Swaps in a minibinder against a halobacterial output domain

The target is the halobacterial output domain-containing protein from Halococcus, possibly just one domain of it.

Target sequence: MTEPRGETITFDIAAGDEHAELELPRALVAALADETDSAPDVVADIAQFDCTRRAYEMDADETAATESIEHDALVLFEDHFGVAFESLIDAEE

Starting binder sequence: SSIAEILLRMFREVARERDEVLREFRENNGDDEESREKEAFLELIFPVMMIRLVKAIAKEMAQ

This is the structural model for those sequences.
């Protein structure tokens, strides 16, 4: 019926023995990349940022489970980007 | 640095505006095609802007 009009790029996303394929338009990846990003870097940046933001908003319930998820996400965010997520959103920190 | 402070201010303004736009969409029961397209655009464009700002801030602070 329909198919991509332009070239695509396929990513293999693996966790242990499990994997999935993600296919994105090459033009989209190129538009999102800065001059130092590889194509997988673009996907990693988006996933890391969005997952951390979602985990941070989940902590509004402040259960033990959601607090642990938020903690781990915040640690991994800072490791990935080199800046703490909370320093971006808290004016007094 | 003043550059880092400017970038942080920009990040917070973009993050706040994105959240307000999305909240307004959801409160307005926007389930028609136009509303879904606008929400998808905002979910893509704003996060990209925010990510680029995060990387710029990190680079500035590393100097």
């Amino acid at each position: 019926m329909t198919e991509p009009r332009g070239e695509t790029i396929t990513f293999d996303i693996a966790a242990g023995d499990e994997h999935a394929e993600l296919e994105l338009p090459r033009a989209l990846v190129a538009a999102l990349a800065d001059e130092t990003d590889s194509a997988p870097d673009v996907v990693a940046d988006i996933a890391q940022f969005d997952c951390t933001r979602r985990a941070y908003e989940m902590d509004a319930d402040e259960t033990a489970a959601t607090e642990s998820i938020e903690h781990d996400a915040l640690v991994l965010f800072e490791d990935h980007f080199g800046v703490a997520f909370e320093s971006l959103i808290d004016a007094e920190e | 640095s003043s550059i880092a402070e400017i970038l942080l201010r920009m990040f917070r303004e973009v993050a706040r505006e994105r959240d307000e736009v999305l909240r307004e969409f959801r409160e307005n029961n926007g389930d028609d095609e136009e509303s879904r397209e606008k929400e998808a655009f905002l979910e893509l464009i704003f996060p990209v802007m925010m990510i680029r700002l995060v990387k710029a801030i990190a680079k500035e602070m590393a100097q």

All structures here, and every rise, fall or tie in binding, are computed estimates rather than measurements.

The first mutant is P47A+M50Q+R52K, in the binder's second helix. P47 has no lasting contact with the target, M50 lies against target F49, and R52 hydrogen-bonds to the backbone of target A31. The swaps are predicted to make the binder more potent than the starting design. Q50 stays on F49, while K52 bonds to the backbone of target L32 and forms a salt bridge with target D34. That charge pair may help, as may removing a proline from a helix, but neither is isolated. This mutant becomes the template, the best design so far.

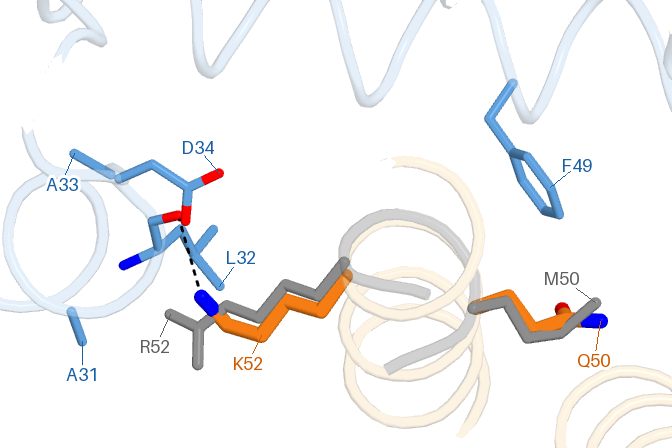
R52K and M50Q near target A31, L32, A33, D34 and F49, with old side chains gray, new ones orange and target residues blue. The close-ups each come from a single predicted structure, whose polar contacts are dashed; the text follows the consensus of the predictions, so the two can differ.

F11I+V48T+V54Y changes three hydrophobic residues. F11, in the first helix, touches target F49 and L88; V48 touches target L32; and V54 sits among target F49, F77, F81 and L88. All told, this mutant is predicted to bind far more weakly than the template. It yields no reliable bound structure. Tyrosine may be too large for the space around V54, though losing the F11 ring or making position 48 polar could also matter.

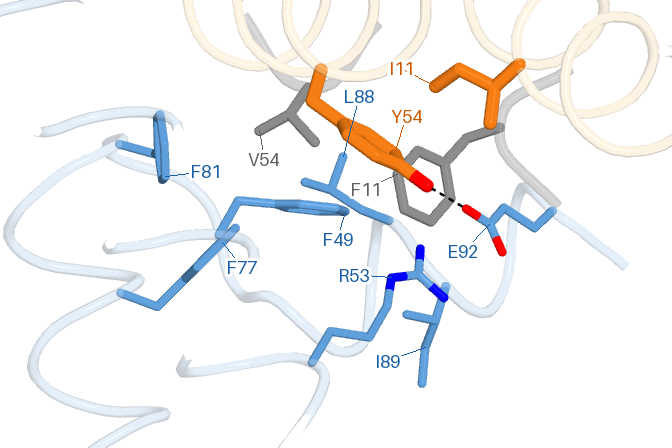
V54Y and F11I with target F49, R53, F77, F81, L88, I89 and E92.

A4V alters a first-helix residue that makes no regular contact with the target. The computed consequence is strengthened binding. V4 does not engage the target either, although binder I57 gains a contact with target V83. The effect may be indirect, perhaps through how the helices settle together. A4V joins the template.

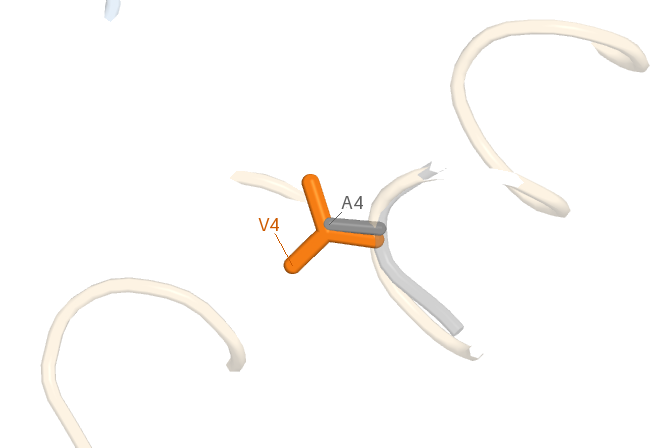
A4V, with no target residue near enough to draw.

I6E+A15S changes two more first-helix residues that have no persistent target contact. As a result of these swaps, predicted affinity is gained. Neither new side chain engages the target, but binder A47 now meets target F49 and binder Q50 hydrogen-bonds to target R53. A small shift in the binder's seating could be responsible, though the contacts do not show how. Both swaps are kept.

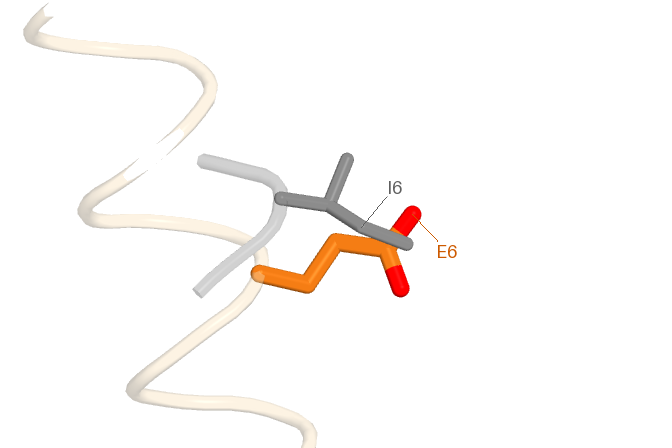
I6E, with no target residue within drawing range.

R12F+I57P alters both helices. R12 rests on target L88 and hydrogen-bonds to the backbone of target S87 and L88, while I57 touches target V83. The pair is expected to render the binder far less potent. The complex cannot be modelled with confidence. Phenylalanine cannot donate arginine's side-chain hydrogen bonds, and proline tends to break a helix, so either swap could be responsible.

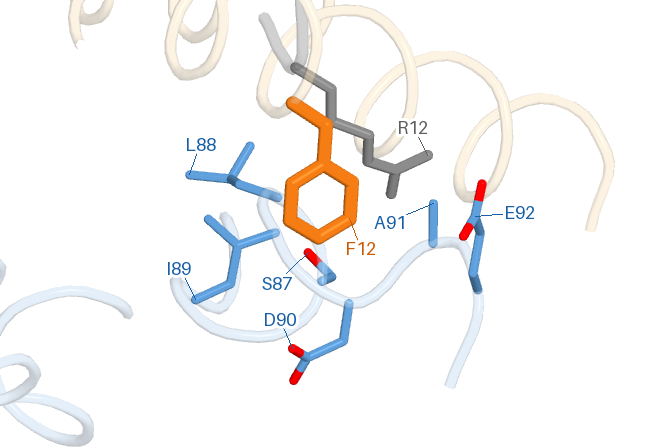
R12F, laid onto the template's pose, with target S87, L88, I89, D90, A91 and E92.

In F11L+R18Y+A58I, the old F11 contacts target F49 and L88, R18 lies against the like-charged target R53, and A58 grazes target F81 and V83. Overall, the mutant binds much more weakly in the prediction, and no dependable binding arrangement emerges. Leucine may fill the F11 site poorly, or isoleucine may crowd position 58. Any relief of repulsion at position 18 is apparently not enough to compensate.

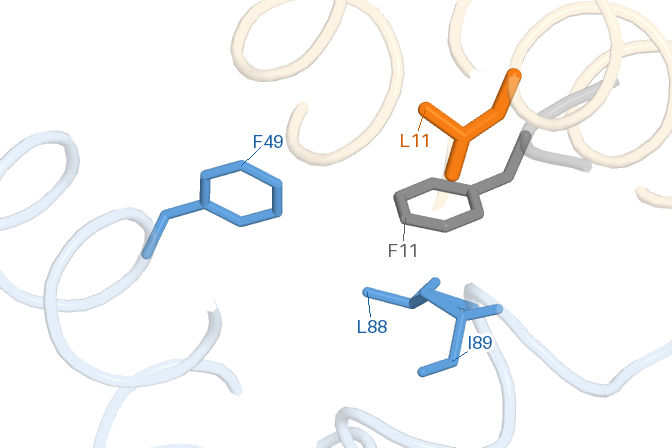
F11L beside target F49, L88 and I89.

R12H+Q50L replaces two hydrogen-bond donors. R12 bonds to the backbone of target S87 and L88, and Q50 bonds to target R53 while leaning on target F49. The predicted consequence is weakened binding. H12 bonds to the backbone of target L88 and E92 instead, and L50 keeps F49 but cannot bond to R53. Binder A47 and I57 lose their contacts, while V54 and A58 gain others. The rearranged interface seems a poorer fit, with neither swap singled out.

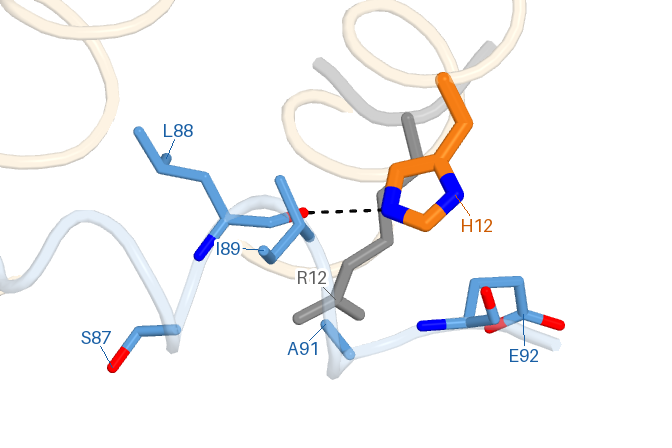
R12H with target S87, L88, I89, A91 and E92.

E43P+K52G+M61L falls within the second helix. E43 has no consistent target partner, K52 engages the backbone of target L32 and the charge of target D34, and M61 only brushes target V83. With these swaps, computed affinity is lost. G52 gives up both interactions, P43 adds none, and L61 remains marginal. Besides the missing lysine contacts, proline and glycine probably make the helix less stable.

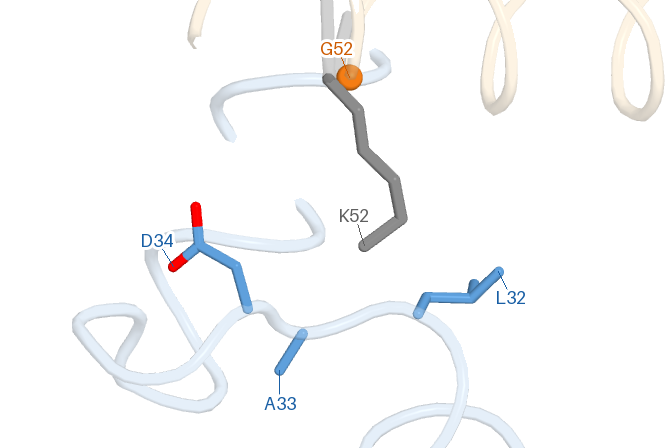
K52G near target L32, A33 and D34.

A47T+Q50M+K52R restores two starting residues and tries threonine at 47. In the template, A47 and Q50 touch target F49, Q50 bonds to target R53, and K52 engages target L32 and D34. The swaps are predicted to leave the binder about equally potent. T47 and M50 both stay on F49, and R52 bonds to the backbone of target L32 and A33. The R53 bond and D34 salt bridge disappear, so neither seems essential. This hints that the first mutant owed something to losing its proline. The template is unchanged.

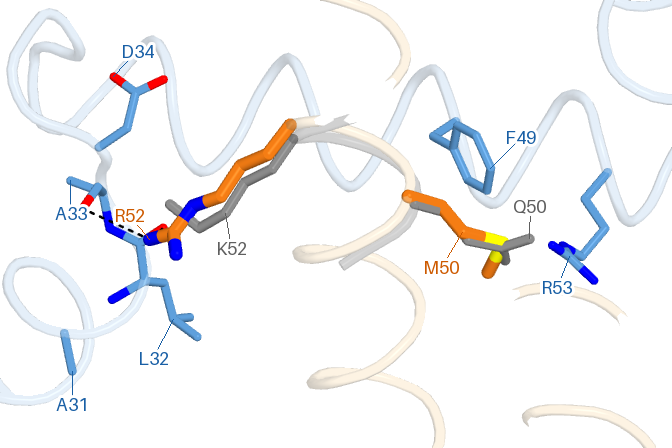
K52R and Q50M with target A31, L32, A33, D34, F49 and R53.

In E6L+L8K+L42I, only L8 has a regular partner beforehand, target L88. On balance, the mutant is predicted to bind much as the template does. K8 merely skims target S87 and L88, and binder R12 trades its backbone bonds to those residues for contact with target I89. This edge of the interface appears to tolerate rearrangement. The swaps are not adopted.

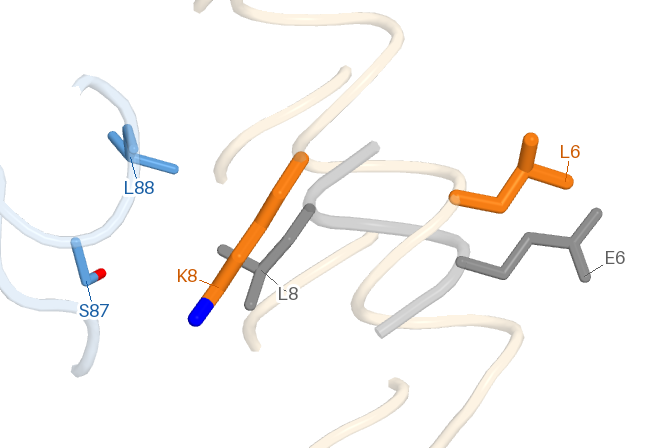
L8K and E6L, with target S87 and L88.

L8K+Q50R+L53I tries the same lysine with different partners. L8 touches target L88, Q50 contacts target F49 and R53, and binder L53 has no stable target contact. The modelled consequence is stronger binding. K8 settles against target S87, and R50 stays on F49 despite lying near the positive R53. Binder E43 now rests against R53 and forms a salt bridge with it, while R12 loses its backbone bonds to S87 and L88. The new bridge may outweigh the repulsion, but no single swap can be credited. All three enter the template.

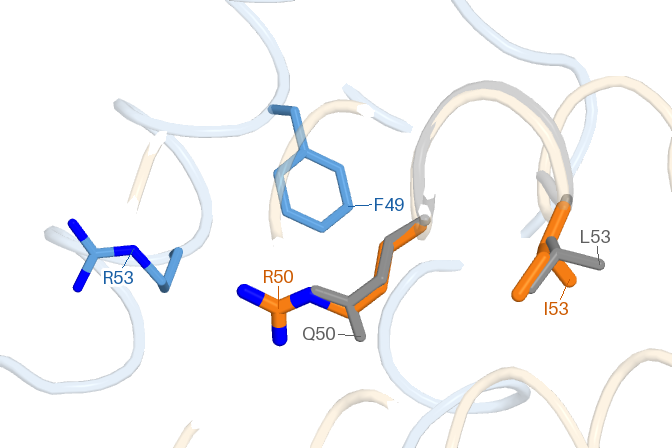
Q50R and L53I, with target F49 and R53.

V54E changes a valine nestled against target F81, V83 and L88. As a result, predicted affinity is lost by a wide margin, and no credible bound pose is found. Glutamate here would probably bury a charge among nonpolar side chains. Together with the earlier mutant containing V54Y, this suggests the site prefers a compact hydrophobic residue.

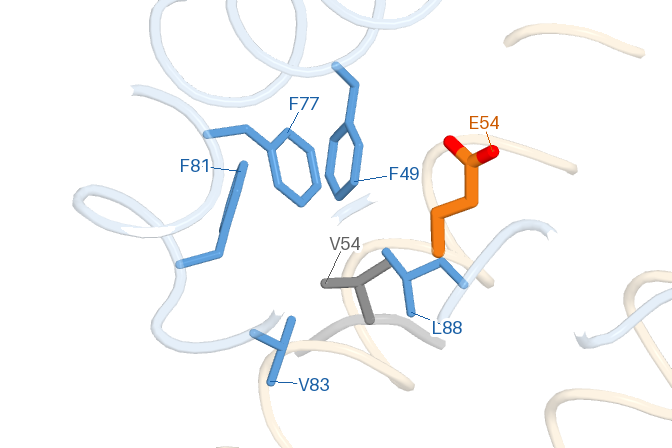
V54E among target F49, F77, F81, V83 and L88.

I57W enlarges a residue that touches target V83. The swap may render the binder far less potent, according to the prediction. W57 spreads across target V83, S87, L88 and A91, and the first helix finds new partners in target A91 and E92. However, binder K8 leaves S87, R18 loses a salt bridge with target E57, and E43 no longer lies against target R53. The large ring probably pushes the binder out of position, so a broader contact need not be a better one.

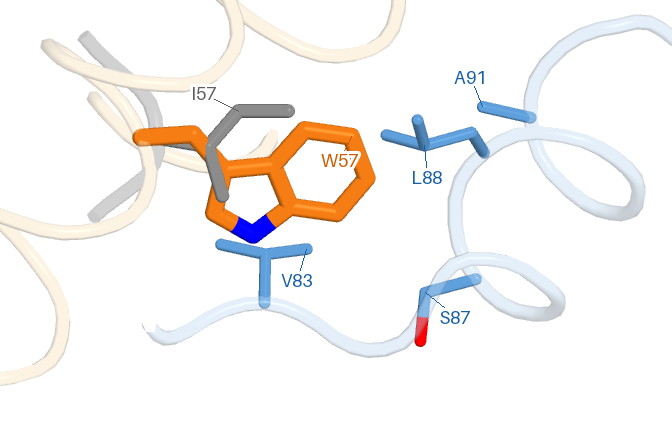
I57W with target V83, S87, L88 and A91.

E5K+E43R+A58G reverses two charges and removes a methyl group. E5 lightly touches target E92, E43 pairs with target R53, and A58 skirts target F81 and V83. Taken together, the swaps give a mutant predicted to bind far more weakly. R43 has no lasting partner, and binder L44 and A47 lose their contacts with target I46 and F49. New contacts from binder K55 and K59 do not make up for this. Repulsion between R43 and R53 is a plausible cause, and glycine may also loosen the helix.

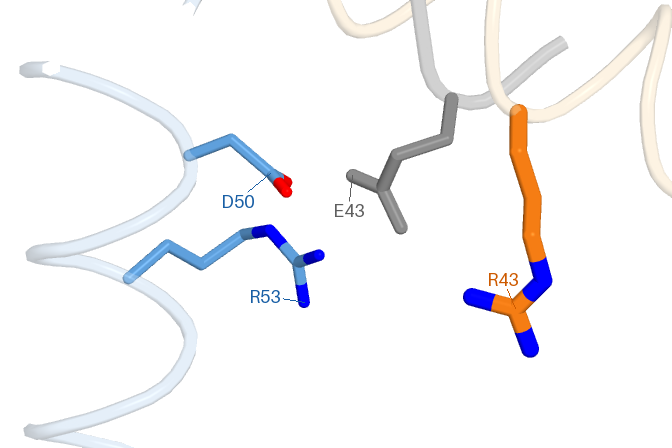
E43R near target D50 and R53.

In K8L+R50M+M61E, the old K8 touches target S87, R50 lies on target F49 near R53, and M61 grazes target G82 and V83. The expected consequence is weakened binding. L8 returns to target L88, binder R12 regains its earlier backbone bonds, M50 keeps F49, and E61 stays peripheral. Binder R18 loses its bridge to target E57, and E43 its close fit against R53. Those losses, or the added negative charge near an acidic target, may explain the decline.

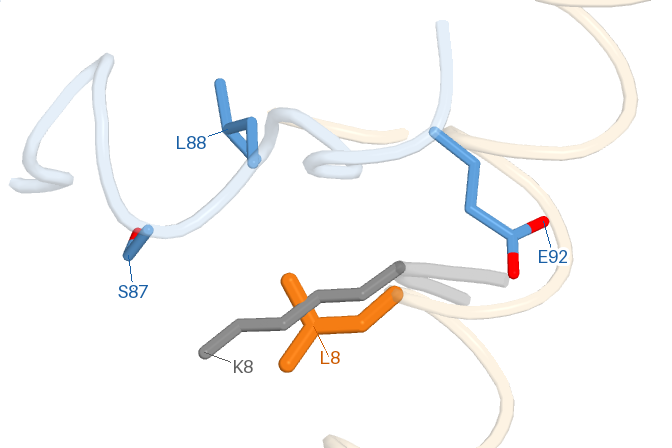
K8L beside target S87, L88 and E92.

F11A+R18K+E43K replaces F11, which contacts target F49 and L88, and the residues forming salt bridges with target E57 and R53, R18 and E43 respectively. With these swaps, a great deal of computed affinity is lost. No trustworthy complex is obtained. Alanine probably leaves a cavity where the ring was, and K43 would bring a positive charge toward R53.

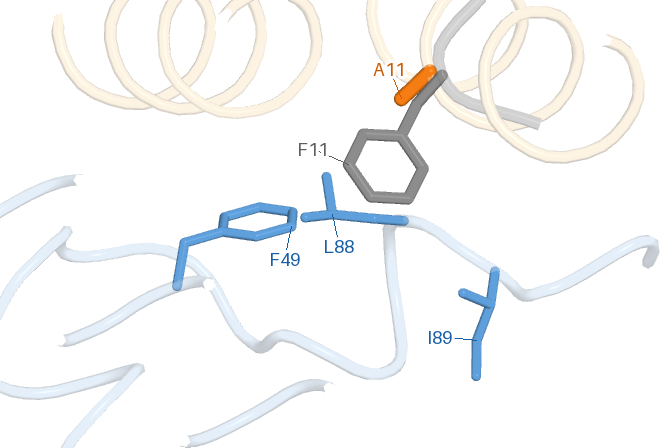
F11A with target F49, L88 and I89.

F11L+A47L+K52M changes F11 and A47, which share target F49, along with K52, which engages target L32 and D34. The swaps are predicted to make the binder much less potent. L11 keeps target L88 but loses F49, L47 stays on F49, and M52 only brushes target A31 and L32. The salt bridges from binder R18 and E43 also vanish. Leucine seems unable to span the F11 site, although added bulk at 47 and the lost charge at 52 may contribute.

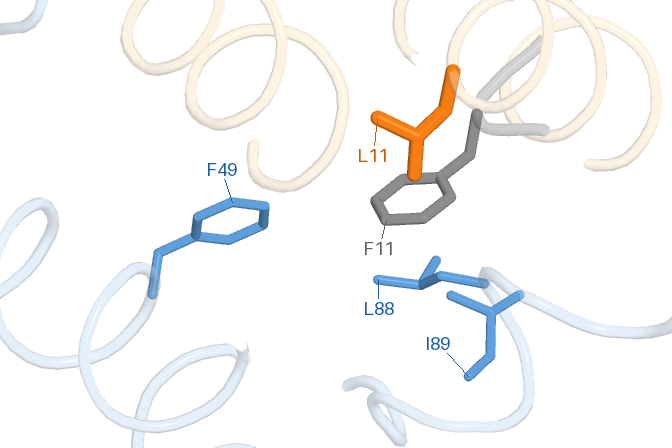
F11L next to target F49, L88 and I89.

The best design overall is the template left by L8K+Q50R+L53I. Relative to the start it carries A4V+I6E+L8K+A15S+P47A+M50R+R52K+L53I, and it is predicted to bind far better, with a confidently modelled interface.

Final binder sequence: SSIVEELKRMFREVSRERDEVLREFRENNGDDEESREKEAFLELIFAVMRIKIVKAIAKEMAQ

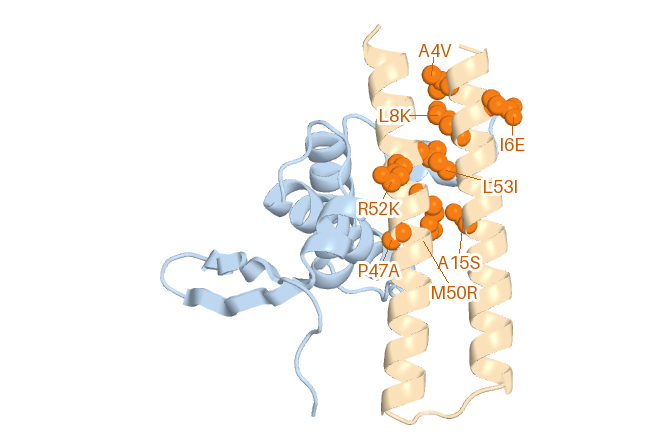
The whole final complex, with the target pale blue, the binder pale orange and side chains that differ from the start as orange spheres.

The predictions favor a binder that covers the target's hydrophobic patch of I46, F49, F81, V83 and L88 with closely fitting side chains. They favor phenylalanine at binder position 11, valine at 54 and isoleucine at 57. Every mutant altering F11 fares far worse, though always alongside other swaps, while V54E and I57W each cause a large predicted loss alone. Binder I51 sits centrally and is never varied, and L44, V48 and a small residue at 47 extend the nonpolar surface.

Around that patch, the predictions favor complementary charges: glutamate at binder 43 for target R53, arginine at 18 for target E57, lysine or arginine at 52 near target L32 and D34, and the untested K55 for target D34, D37 and D45. Binder R12 supplies a backbone hydrogen bond, to target D90 in the final design, while positions 8 and 50 are more flexible. Swaps away from the interface can also improve predicted binding. The changes to avoid are a charge at 54, a large ring at 54 or 57, a positive residue at 43, and proline or glycine within the second helix.